Client: The target is a metal-binding protein from Photobacterium, possibly one domain of it: MNTFHAHDILNLLIESDTPYTLATLKTEVVDKFGADATFYTCKLKDLSIEQLLQFFVEKNKVTINDDIVTANIANMCHH
The starting binder is a nanobody, a single-domain antibody: QVKLQESGGGLVQPGGSLRLSCASSVPLSSFVIMGWYRQAPGKQRELVAGILGRTDPFYADSVKGRFTISRDDAKNTVFLQMNSLTTEDTAVYYCNAIRQSGGLTERYWGQGTQVTVSS

Predicted starting complex, target first:
Amino acid sequence: MNTFHAHDILNLLIESDTPYTLATLKTEVVDKFGADATFYTCKLKDLSIEQLLQFFVEKNKVTINDDIVTANIANMCHH
Amino acid sequence: QVKLQESGGGLVQPGGSLRLSCASSVPLSSFVIMGWYRQAPGKQRELVAGILGRTDPFYADSVKGRFTISRDDAKNTVFLQMNSLTTEDTAVYYCNAIRQSGGLTERYWGQGTQVTVSS
Repeated sequence: MNTFHAHDILNLLIESDTPYTLATLKTEVVDKFGADATFYTCKLKDLSIEQLLQFFVEKNKVTINDDIVTANIANMCHH
Repeated sequence: QVKLQESGGGLVQPGGSLRLSCASSVPLSSFVIMGWYRQAPGKQRELVAGILGRTDPFYADSVKGRFTISRDDAKNTVFLQMNSLTTEDTAVYYCNAIRQSGGLTERYWGQGTQVTVSS
């Protein structure tokens, strides 16, 4: 169906002026990308938003603290 | 010291059910992700199910609709309800938890519990 690059979610987090909770992030992802959206990386495909966030947590690209989701800018690759 | 202890594994016939438990030595709220992985002989360890944050479960495609992950924070325990089991579900099942603290991501594993689905 609709599939998007994982970096689109990181950009959403980076570009937001207000912090997202897990709930508000998932709502925004549905609004922007669709309820059935999947995500891909260089090595992984067909990830749900929850599976993508798990991948980001494992790679320390995202921190989740008290349900607040934050992108770790220092751990991002710009190239 | 974080310790995870699985229980509830065993032998079951195809079509049967099992419920796995994973007791944590620390409050579940200290983890950002809790979940279950499994490893069959000769295969890589694979994700089965997880909970992101407090309430957001996710599942591998092979188990959706058959398995349910849940947590009981008062008991510091995560559960995996496994229904409609097939021989392909035979594996050692591992509890897993991820904590983020001080800019570090730490992963913890239990010792595993054997699940065998056989006639």
Structures and outcomes alike are computed from modelled interfaces; none of them is measured in an experiment.

Client: The first design makes the replacements G53I, D56Q and G103T together. How does it fare?

Consultant: It ranks worse than the starting binder, which stays the baseline. Numbers count straight along each chain, not by an antibody scheme. In the baseline, Gly53, in the second binding loop (CDR2), only grazes the target's Leu22. Asp56, in the same loop, packs against the target's Lys26 and forms a salt bridge with it. Gly103, in CDR3, uses its backbone to hydrogen-bond the target's Asn60. The model can't place the new version dependably, so its contacts are unknown. Side chains larger than glycine may crowd positions 53 and 103, but the three replacements can't be separated.

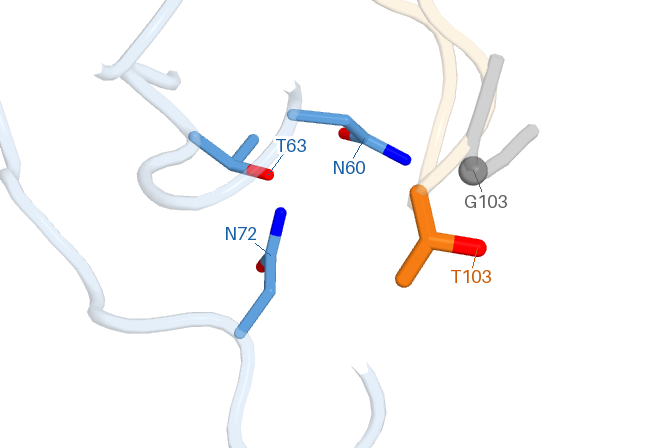
Close-up of G103T, with the old side chain in gray, the new one in orange and the target's Asn60, Thr63 and Asn72 in blue. These views use one predicted model apiece and draw its polar contacts as dashes; the text counts only contacts that most of the models share.

Client: What about Q100S with T105Y, both in CDR3?

Consultant: This pair is predicted to be harmful, and the baseline stands. Gln100 packs on the target's Val57 and Thr63, while its side chain hydrogen-bonds the backbone of the target's Val62 and Ile64. Thr105 hydrogen-bonds the backbone of Val57 and also Asn60. No trustworthy pose emerges for the pair. Serine is much shorter than glutamine, so it probably can't reach everything Gln100 does, though the bulky Tyr105 could equally be at fault.

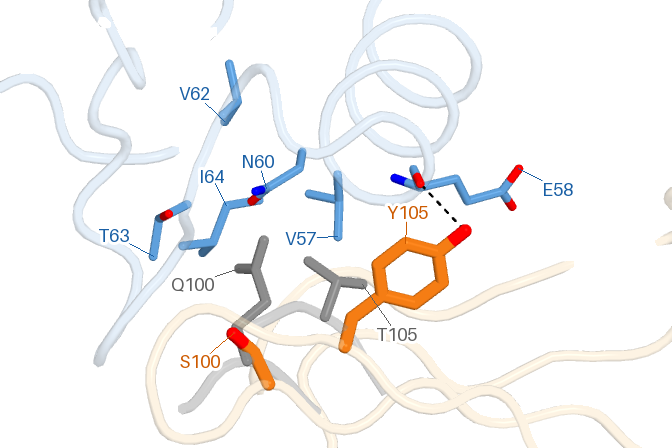
Close-up of T105Y and Q100S, with the target's Val57, Glu58, Asn60, Val62, Thr63 and Ile64.

Client: Next, V32M in CDR1 and I98A in CDR3?

Consultant: The design comes out behind in the prediction, so neither replacement is kept. Val32 makes only marginal contact with the target's Val57 and Ile64, whereas Ile98 packs on the target's Glu58. The new arrangement is too uncertain to read. Alanine offers less surface for packing than isoleucine, which may contribute, but the effect of Met32 isn't isolated.

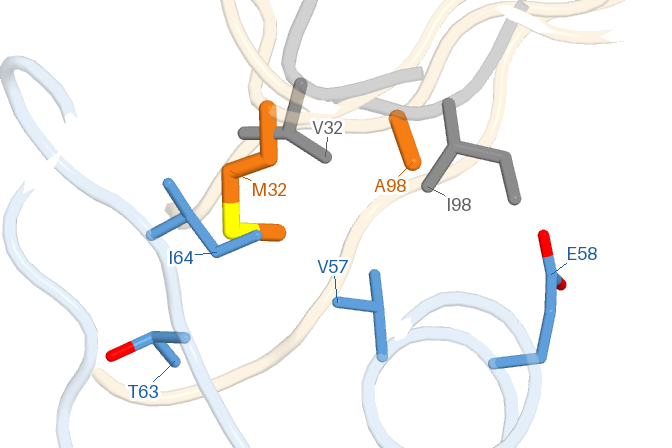
Close-up of V32M and I98A, with the target's Val57, Glu58, Thr63 and Ile64.

Client: Then L52Y and R54P, both in CDR2?

Consultant: That design ranks far worse, and the baseline is unchanged. Leu52 sits among the target's Leu22, Glu50, Leu53 and Ile64. Arg54 has no lasting contact with the target. The model doesn't settle on a pose for the variant. Tyrosine is larger than leucine and carries a polar hydroxyl, so it may suit this largely greasy spot poorly. Pro54 can't be cleared of blame.

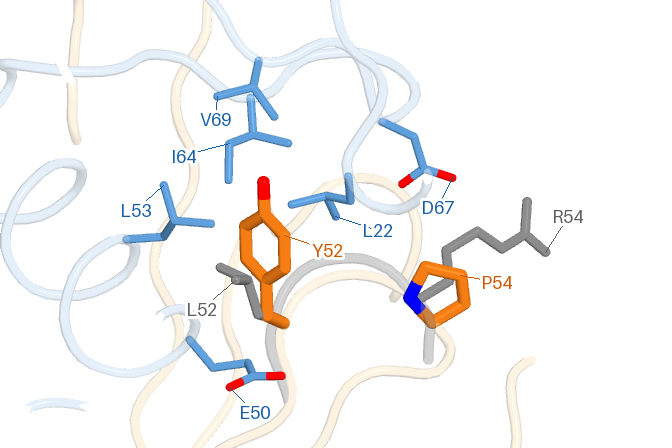
Close-up of L52Y and R54P, the variant laid onto the earlier design's pose, with the target's Leu22, Glu50, Leu53, Ile64, Asp67 and Val69.

Client: Now I33T in CDR1, with T105S and R107Q in CDR3?

Consultant: This one ranks better, and all three replacements carry forward into a new baseline. Ile33 packs on the target's Gln54 and Val57; Thr33 keeps that packing and adds a hydrogen bond to Gln54. Ser105 retains Thr105's hydrogen bonds to the backbone of Val57 and to Asn60, and also packs on Asn60. Arg107 gives up its salt bridge with the target's Glu58, leaving Gln107 in slight contact there. Nearby, Phe58 gains packing on the target's Gln51 and Ile98 on Val57, while Leu52 loses Ile64 and Gln100 loses Val57. The added polar contact at Thr33 may help offset the lost salt bridge, but the gain belongs to the group.

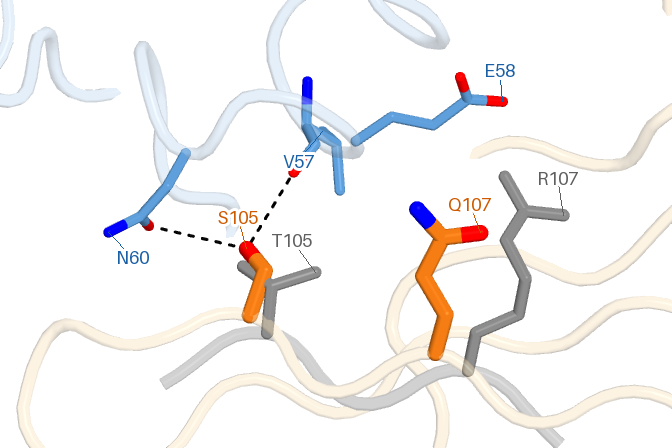
Close-up of T105S and R107Q, with the target's Val57, Glu58 and Asn60.

Client: Does L52F combined with I98L do anything for that baseline?

Consultant: It is predicted to be strongly harmful, and the baseline stays. Curiously, Phe52 touches more of the target than Leu52 does: Leu52 packs on Glu50 and Leu53, and Phe52 adds Leu22, Gln54 and Ile64. Leu98 keeps Ile98's packing on Val57 and Glu58. Elsewhere, Gln100 gains packing on Val57, but Thr33 loses its packing on Gln54 and Val57, and Phe58 loses Gln51. The larger ring may be pushing its neighbours out of place, though Leu98 could share in the effect.

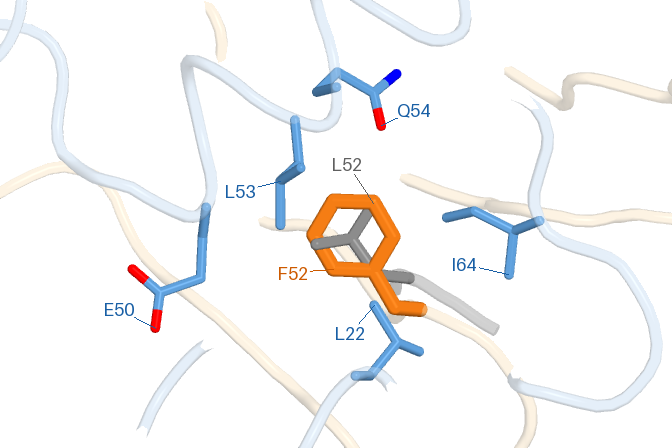
Close-up of L52F, with the target's Leu22, Glu50, Leu53, Gln54 and Ile64.

Client: How about L104H and S105L, side by side in CDR3?

Consultant: The prediction is essentially level, so the baseline is retained. Leu104 only brushes the target's Asn60, and His104 loses even that. Leu105 gives up Ser105's hydrogen bonds to the backbone of Val57 and to Asn60, but packs on Glu58 and Asn60. Thr33 also loses its hydrogen bond to Gln54. Leucine's extra nonpolar surface may make up for the lost polar contacts.

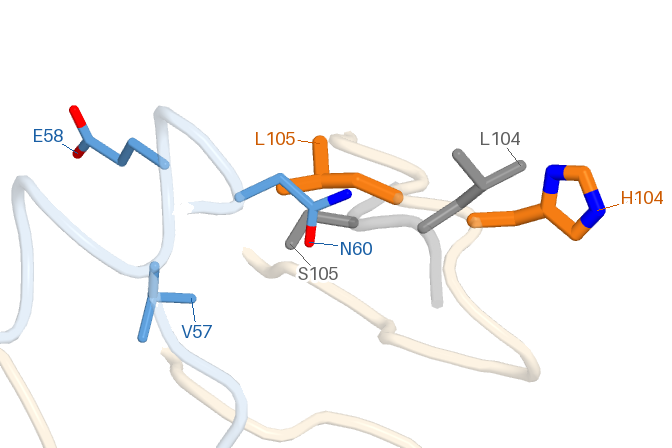
Close-up of S105L and L104H, with the target's Val57, Glu58 and Asn60.

Client: And V32I and T33I in CDR1, with G53D in CDR2?

Consultant: The trio ranks worse, and none of it is carried forward. Val32 packs on Val57 and Ile64, but Ile32 keeps only Ile64. Ile33 holds Thr33's packing on Gln54 and Val57 without the hydrogen bond to Gln54. Asp53 packs on Leu22 and Ile64, where Gly53 merely grazes Leu22, but its negative charge lies close to the target's Asp67. Further off, Leu47 gains Gln51, Gln100 gains Val57 and Gln107 packs on Glu58. Against that, Tyr37 loses its hydrogen bond to Glu58, Phe58 loses Gln51 and Ser105 loses its packing on Asn60. Repulsion between the two acids is a plausible part of the cost.

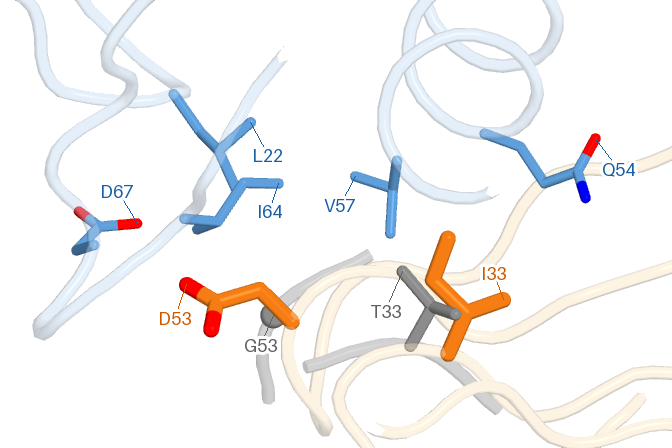
Close-up of T33I and G53D, with the target's Leu22, Gln54, Val57, Ile64 and Asp67.

Client: What happens with D56T and P57T in CDR2?

Consultant: The design comes out ahead in the prediction, and both replacements join the baseline. Asp56 has a salt bridge with the target's Lys26, yet also sits near the target's Glu50, which carries the same negative charge. Thr56 gives up the salt bridge and only skims Leu22 and Glu50. Position 57 has no steady contact before or after. Thr33's hydrogen bond to Gln54 disappears as well, so that bond isn't needed for the improved ranking. Relief from the repulsion at Glu50 may outweigh the lost attraction to Lys26, although Thr57 could also contribute.

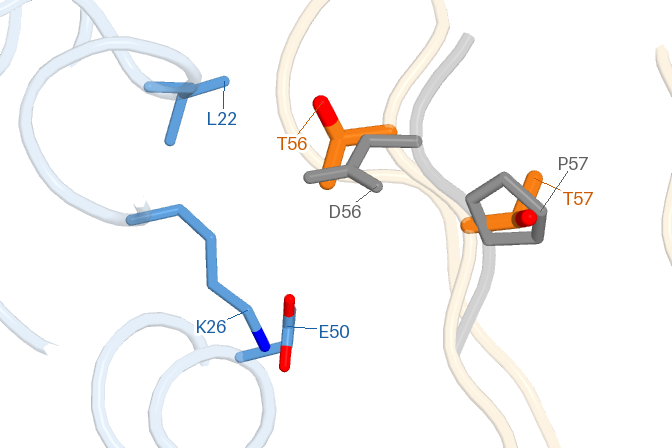
Close-up of D56T and P57T, with the target's Leu22, Lys26 and Glu50.

Client: Suppose T33I, T56D and S105T go in together?

Consultant: The result ranks far worse, and the baseline holds. Asp56 regains packing and a salt bridge with Lys26, but is again close to the like charge of Glu50. Ile33 packs on Gln54 and Val57 just as Thr33 does. Thr105 keeps the hydrogen bond to Asn60 and packs on that residue, but loses the bond to the backbone of Val57. Leu52 trades Gln54 for Ile64, Gln100 gains Val57, and Gly103 loses a backbone hydrogen bond to the target's Asn72. The returning repulsion at Glu50 fits the drop, but three replacements share it.

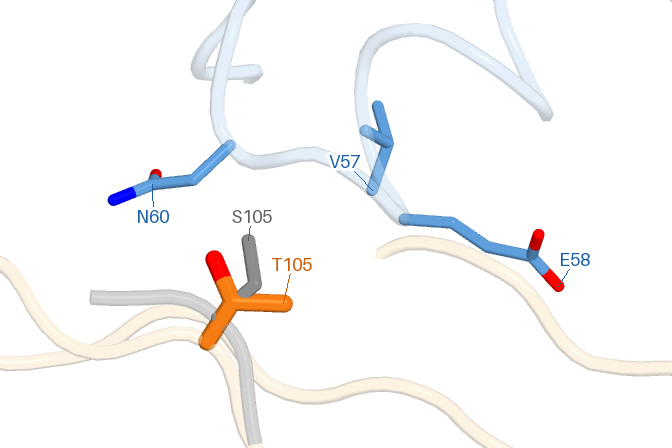
Close-up of S105T, with the target's Val57, Glu58 and Asn60.

Client: Staying in CDR2, how do G53N, T56F and F58K do?

Consultant: They are predicted to be very harmful as a set, so the baseline remains. Phe58 lies across the target's Glu50, Gln51 and Gln54. Gly53 makes slight contact with Leu22 and Asp67, and Thr56 with Leu22 and Glu50. The variant has no reliable pose. Lysine's positive charge might seem welcome beside Glu50, but it lacks the aromatic surface of phenylalanine, which may matter more. The other two replacements still cloud the picture.

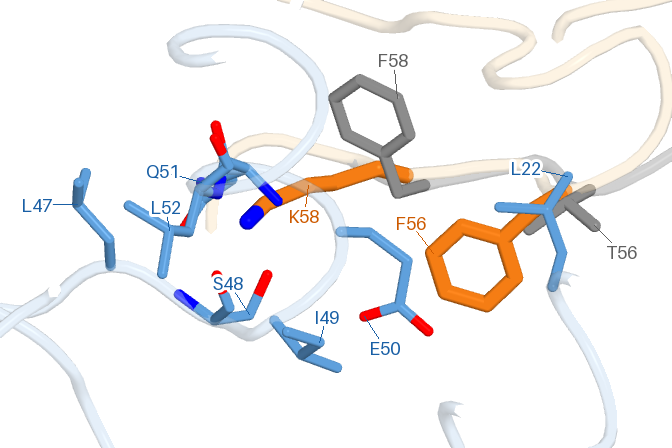
Close-up of F58K and T56F, the variant laid onto the earlier design's pose, with the target's Leu22, Leu47, Ser48, Ile49, Glu50, Gln51 and Leu52.

Client: Is R54K in CDR2 with L104Y in CDR3 any different?

Consultant: The pair looks harmless, with no meaningful change in rank, and the baseline is kept. Arg54 and Lys54 both make slight contact with the target's Asp67; Leu104 and Tyr104 both do the same with Asn60. Lysine preserves the positive charge near Asp67, which fits the even result.

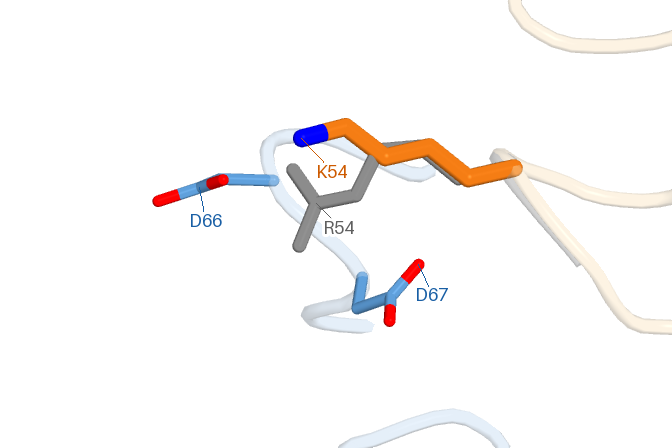
Close-up of R54K, with the target's Asp66 and Asp67.

Client: What do F58Y in CDR2 and I98K in CDR3 do?

Consultant: Together they rank worse and are left out. Yet the contacts at the changed positions look sound: Tyr58 packs on Glu50, Gln51 and Gln54 as Phe58 does, while Lys98 keeps Ile98's packing on Val57 and Glu58 and gains a hydrogen bond to Gln54. The losses lie elsewhere. Tyr37 no longer hydrogen-bonds Glu58, Leu52 no longer packs on Glu50, and Gly103's backbone loses Asn72. Leu52 does gain Ile64, and Gln100 gains Val57. Those losses may explain the ranking, but the contacts don't show which replacement causes them.

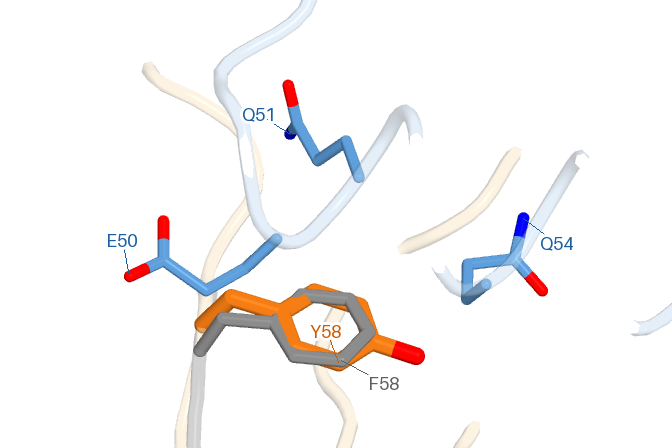
Close-up of F58Y, with the target's Glu50, Gln51 and Gln54.

Client: Now M34L in CDR1 and T55S in CDR2. Neither residue has a steady contact with the target, so does anything change?

Consultant: Yes, the pair is predicted to be helpful, and both replacements enter the baseline. Leu34 and Ser55 don't touch the target steadily either, and no contact elsewhere is seen to shift. The contacts therefore don't explain the gain, and nothing shows how it divides between the two.

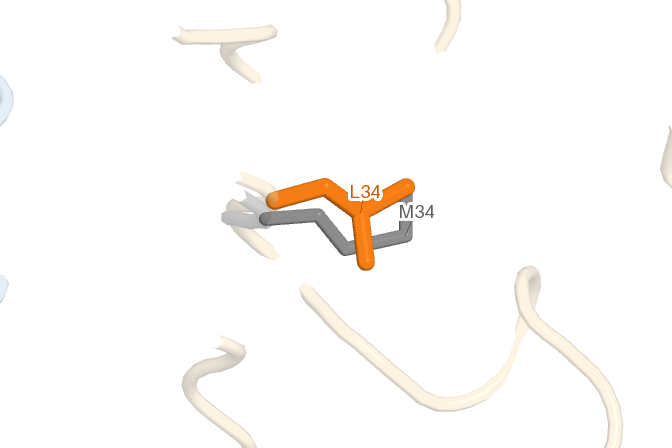
Close-up of M34L, where no target residue is close enough to be drawn.

Client: How does that baseline take L52F and F58E?

Consultant: Badly: the design ranks far worse and is set aside. Leu52 now packs on Leu22, Glu50, Leu53 and Gln54, and Phe58 on Glu50, Gln51 and Gln54. How the variant would sit is unclear. Glu58 would bring a negative charge to a site beside the target's own Glu50, so repulsion is a likely contributor, but Phe52 changes at the same time.

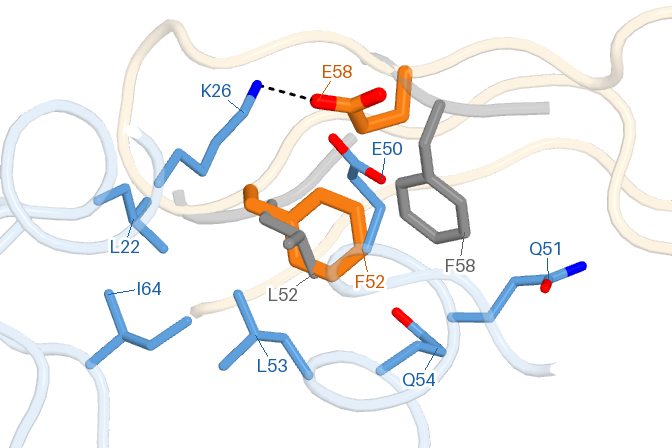
Close-up of L52F and F58E, with the target's Leu22, Lys26, Glu50, Gln51, Leu53, Gln54 and Ile64.

Client: And L52W with Q100K?

Consultant: This too falls far behind in the prediction, leaving the baseline as it is. Leu52 has the packing just described. Gln100 packs on Thr63, and its side chain hydrogen-bonds the backbone of Val62 and Ile64. The model offers no firm view of the replacements. Tryptophan is much bulkier than leucine and may not fit, but the exchange of neutral Gln100 for charged lysine could also do damage.

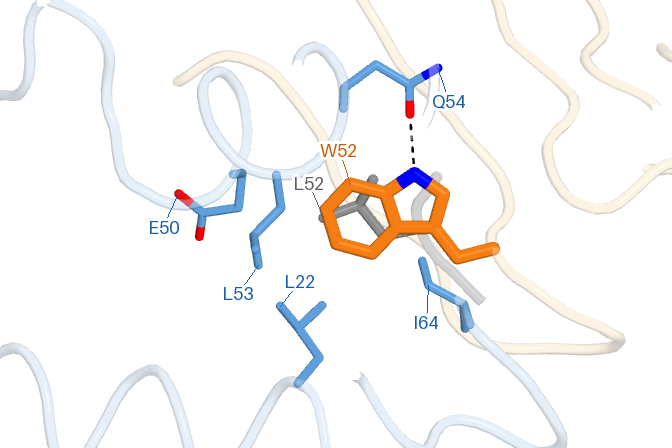
Close-up of L52W, with the target's Leu22, Glu50, Leu53, Gln54 and Ile64.

Client: Does F58Y behave differently when it comes with L104M?

Consultant: Here the design ranks about level, and the baseline stays. Tyr58 preserves the packing on Glu50, Gln51 and Gln54 and adds a hydrogen bond to Gln54. Met104, like Leu104, barely reaches Asn60. Both residues at position 58 are aromatic and similar in shape, which probably explains why so little changes.

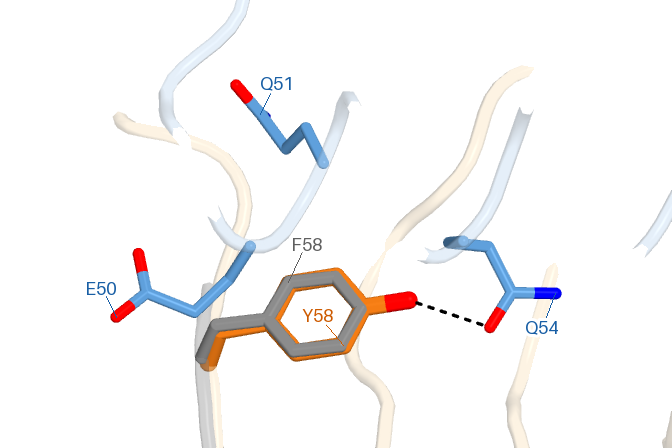
Close-up of F58Y, with the target's Glu50, Gln51 and Gln54.

Client: What about T33L in CDR1 with L52F in CDR2?

Consultant: The pair is predicted to be severely harmful, and the baseline is untouched. Leu33 keeps Gln54 but loses Val57. Phe52 keeps Leu22, Leu53 and Gln54 but loses Glu50. Around them, Tyr37 loses its hydrogen bond to Glu58, and Phe58 loses its packing on Gln51 and Gln54. There are gains: Thr56 packs on Leu22, and Gln100 hydrogen-bonds Asn60 and the backbone of Val57. The bulk of Phe52 may be disturbing Phe58 nearby, although Leu33 is not excluded as a cause.

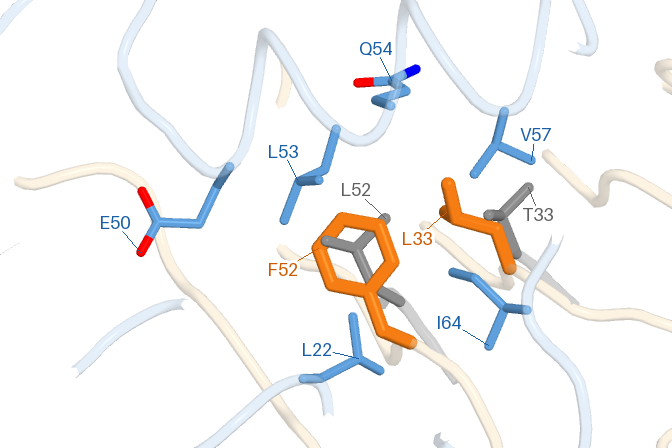
Close-up of L52F and T33L, with the target's Leu22, Glu50, Leu53, Gln54, Val57 and Ile64.

Client: And L52H, G53H and I98W together?

Consultant: They rank far worse, and the baseline stands. The replacements affect Leu52's packing on Leu22, Glu50, Leu53 and Gln54, Gly53's light touch on Leu22, Ile64 and Asp67, and Ile98's packing on Val57 and Glu58. No dependable pose shows what replaces them. Histidine is more polar than leucine, so it may be a poor partner for Leu22 and Leu53, but the combination hides each share.

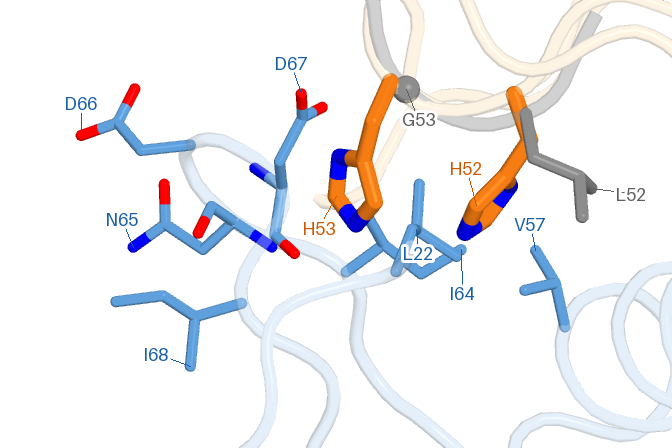
Close-up of L52H and G53H, the variant laid onto the earlier design's pose, with the target's Leu22, Val57, Ile64, Asn65, Asp66, Asp67 and Ile68.

Client: Which design ends up best overall?

Consultant: The best is the baseline completed by M34L and T55S. It also carries I33T, T105S, R107Q, D56T and P57T, and is predicted to rank far better than the starting binder. Its sequence is: QVKLQESGGGLVQPGGSLRLSCASSVPLSSFVTLGWYRQAPGKQRELVAGILGRSTTFYADSVKGRFTISRDDAKNTVFLQMNSLTTEDTAVYYCNAIRQSGGLSEQYWGQGTQVTVSS

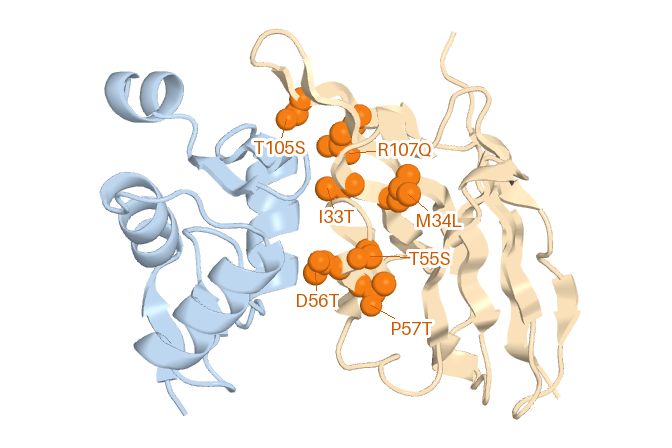
The whole final complex, with the target in pale blue, the binder in pale orange and the side chains that differ from the start as orange spheres.

Client: So what does this target want from a binder?

Consultant: The predictions favor a compact, nonpolar side chain at position 52, against the target's Leu22, Glu50, Leu53 and Gln54. Leucine is the choice there: every design with phenylalanine, tyrosine, tryptophan or histidine falls far behind, though always alongside other replacements. Position 58 favors an aromatic ring over Glu50, Gln51 and Gln54. Tyrosine can stand in for phenylalanine, while the designs with lysine or glutamate do poorly.

In CDR3, Gln100 suits the exposed backbone of Val62 and Ile64, and designs with serine or lysine there rank lower. Ile98 is the favored residue against Val57 and Glu58, since no design that changes it gains. Ser105 offers small, polar contacts to Asn60 and the backbone of Val57, but a leucine version ranks level, so those bonds look useful rather than essential. At position 33, threonine is in the best design, and designs that return to isoleucine or try leucine rank lower.

Among things to avoid, acids near Glu50 or Asp67 look risky, even when one can pair with Lys26. Gly53 is best left alone, as every design that enlarges it loses ground. Positions 54 and 104 tolerate some change. Most of these lessons come from replacements made together, so they are leanings in the predictions, not proven rules.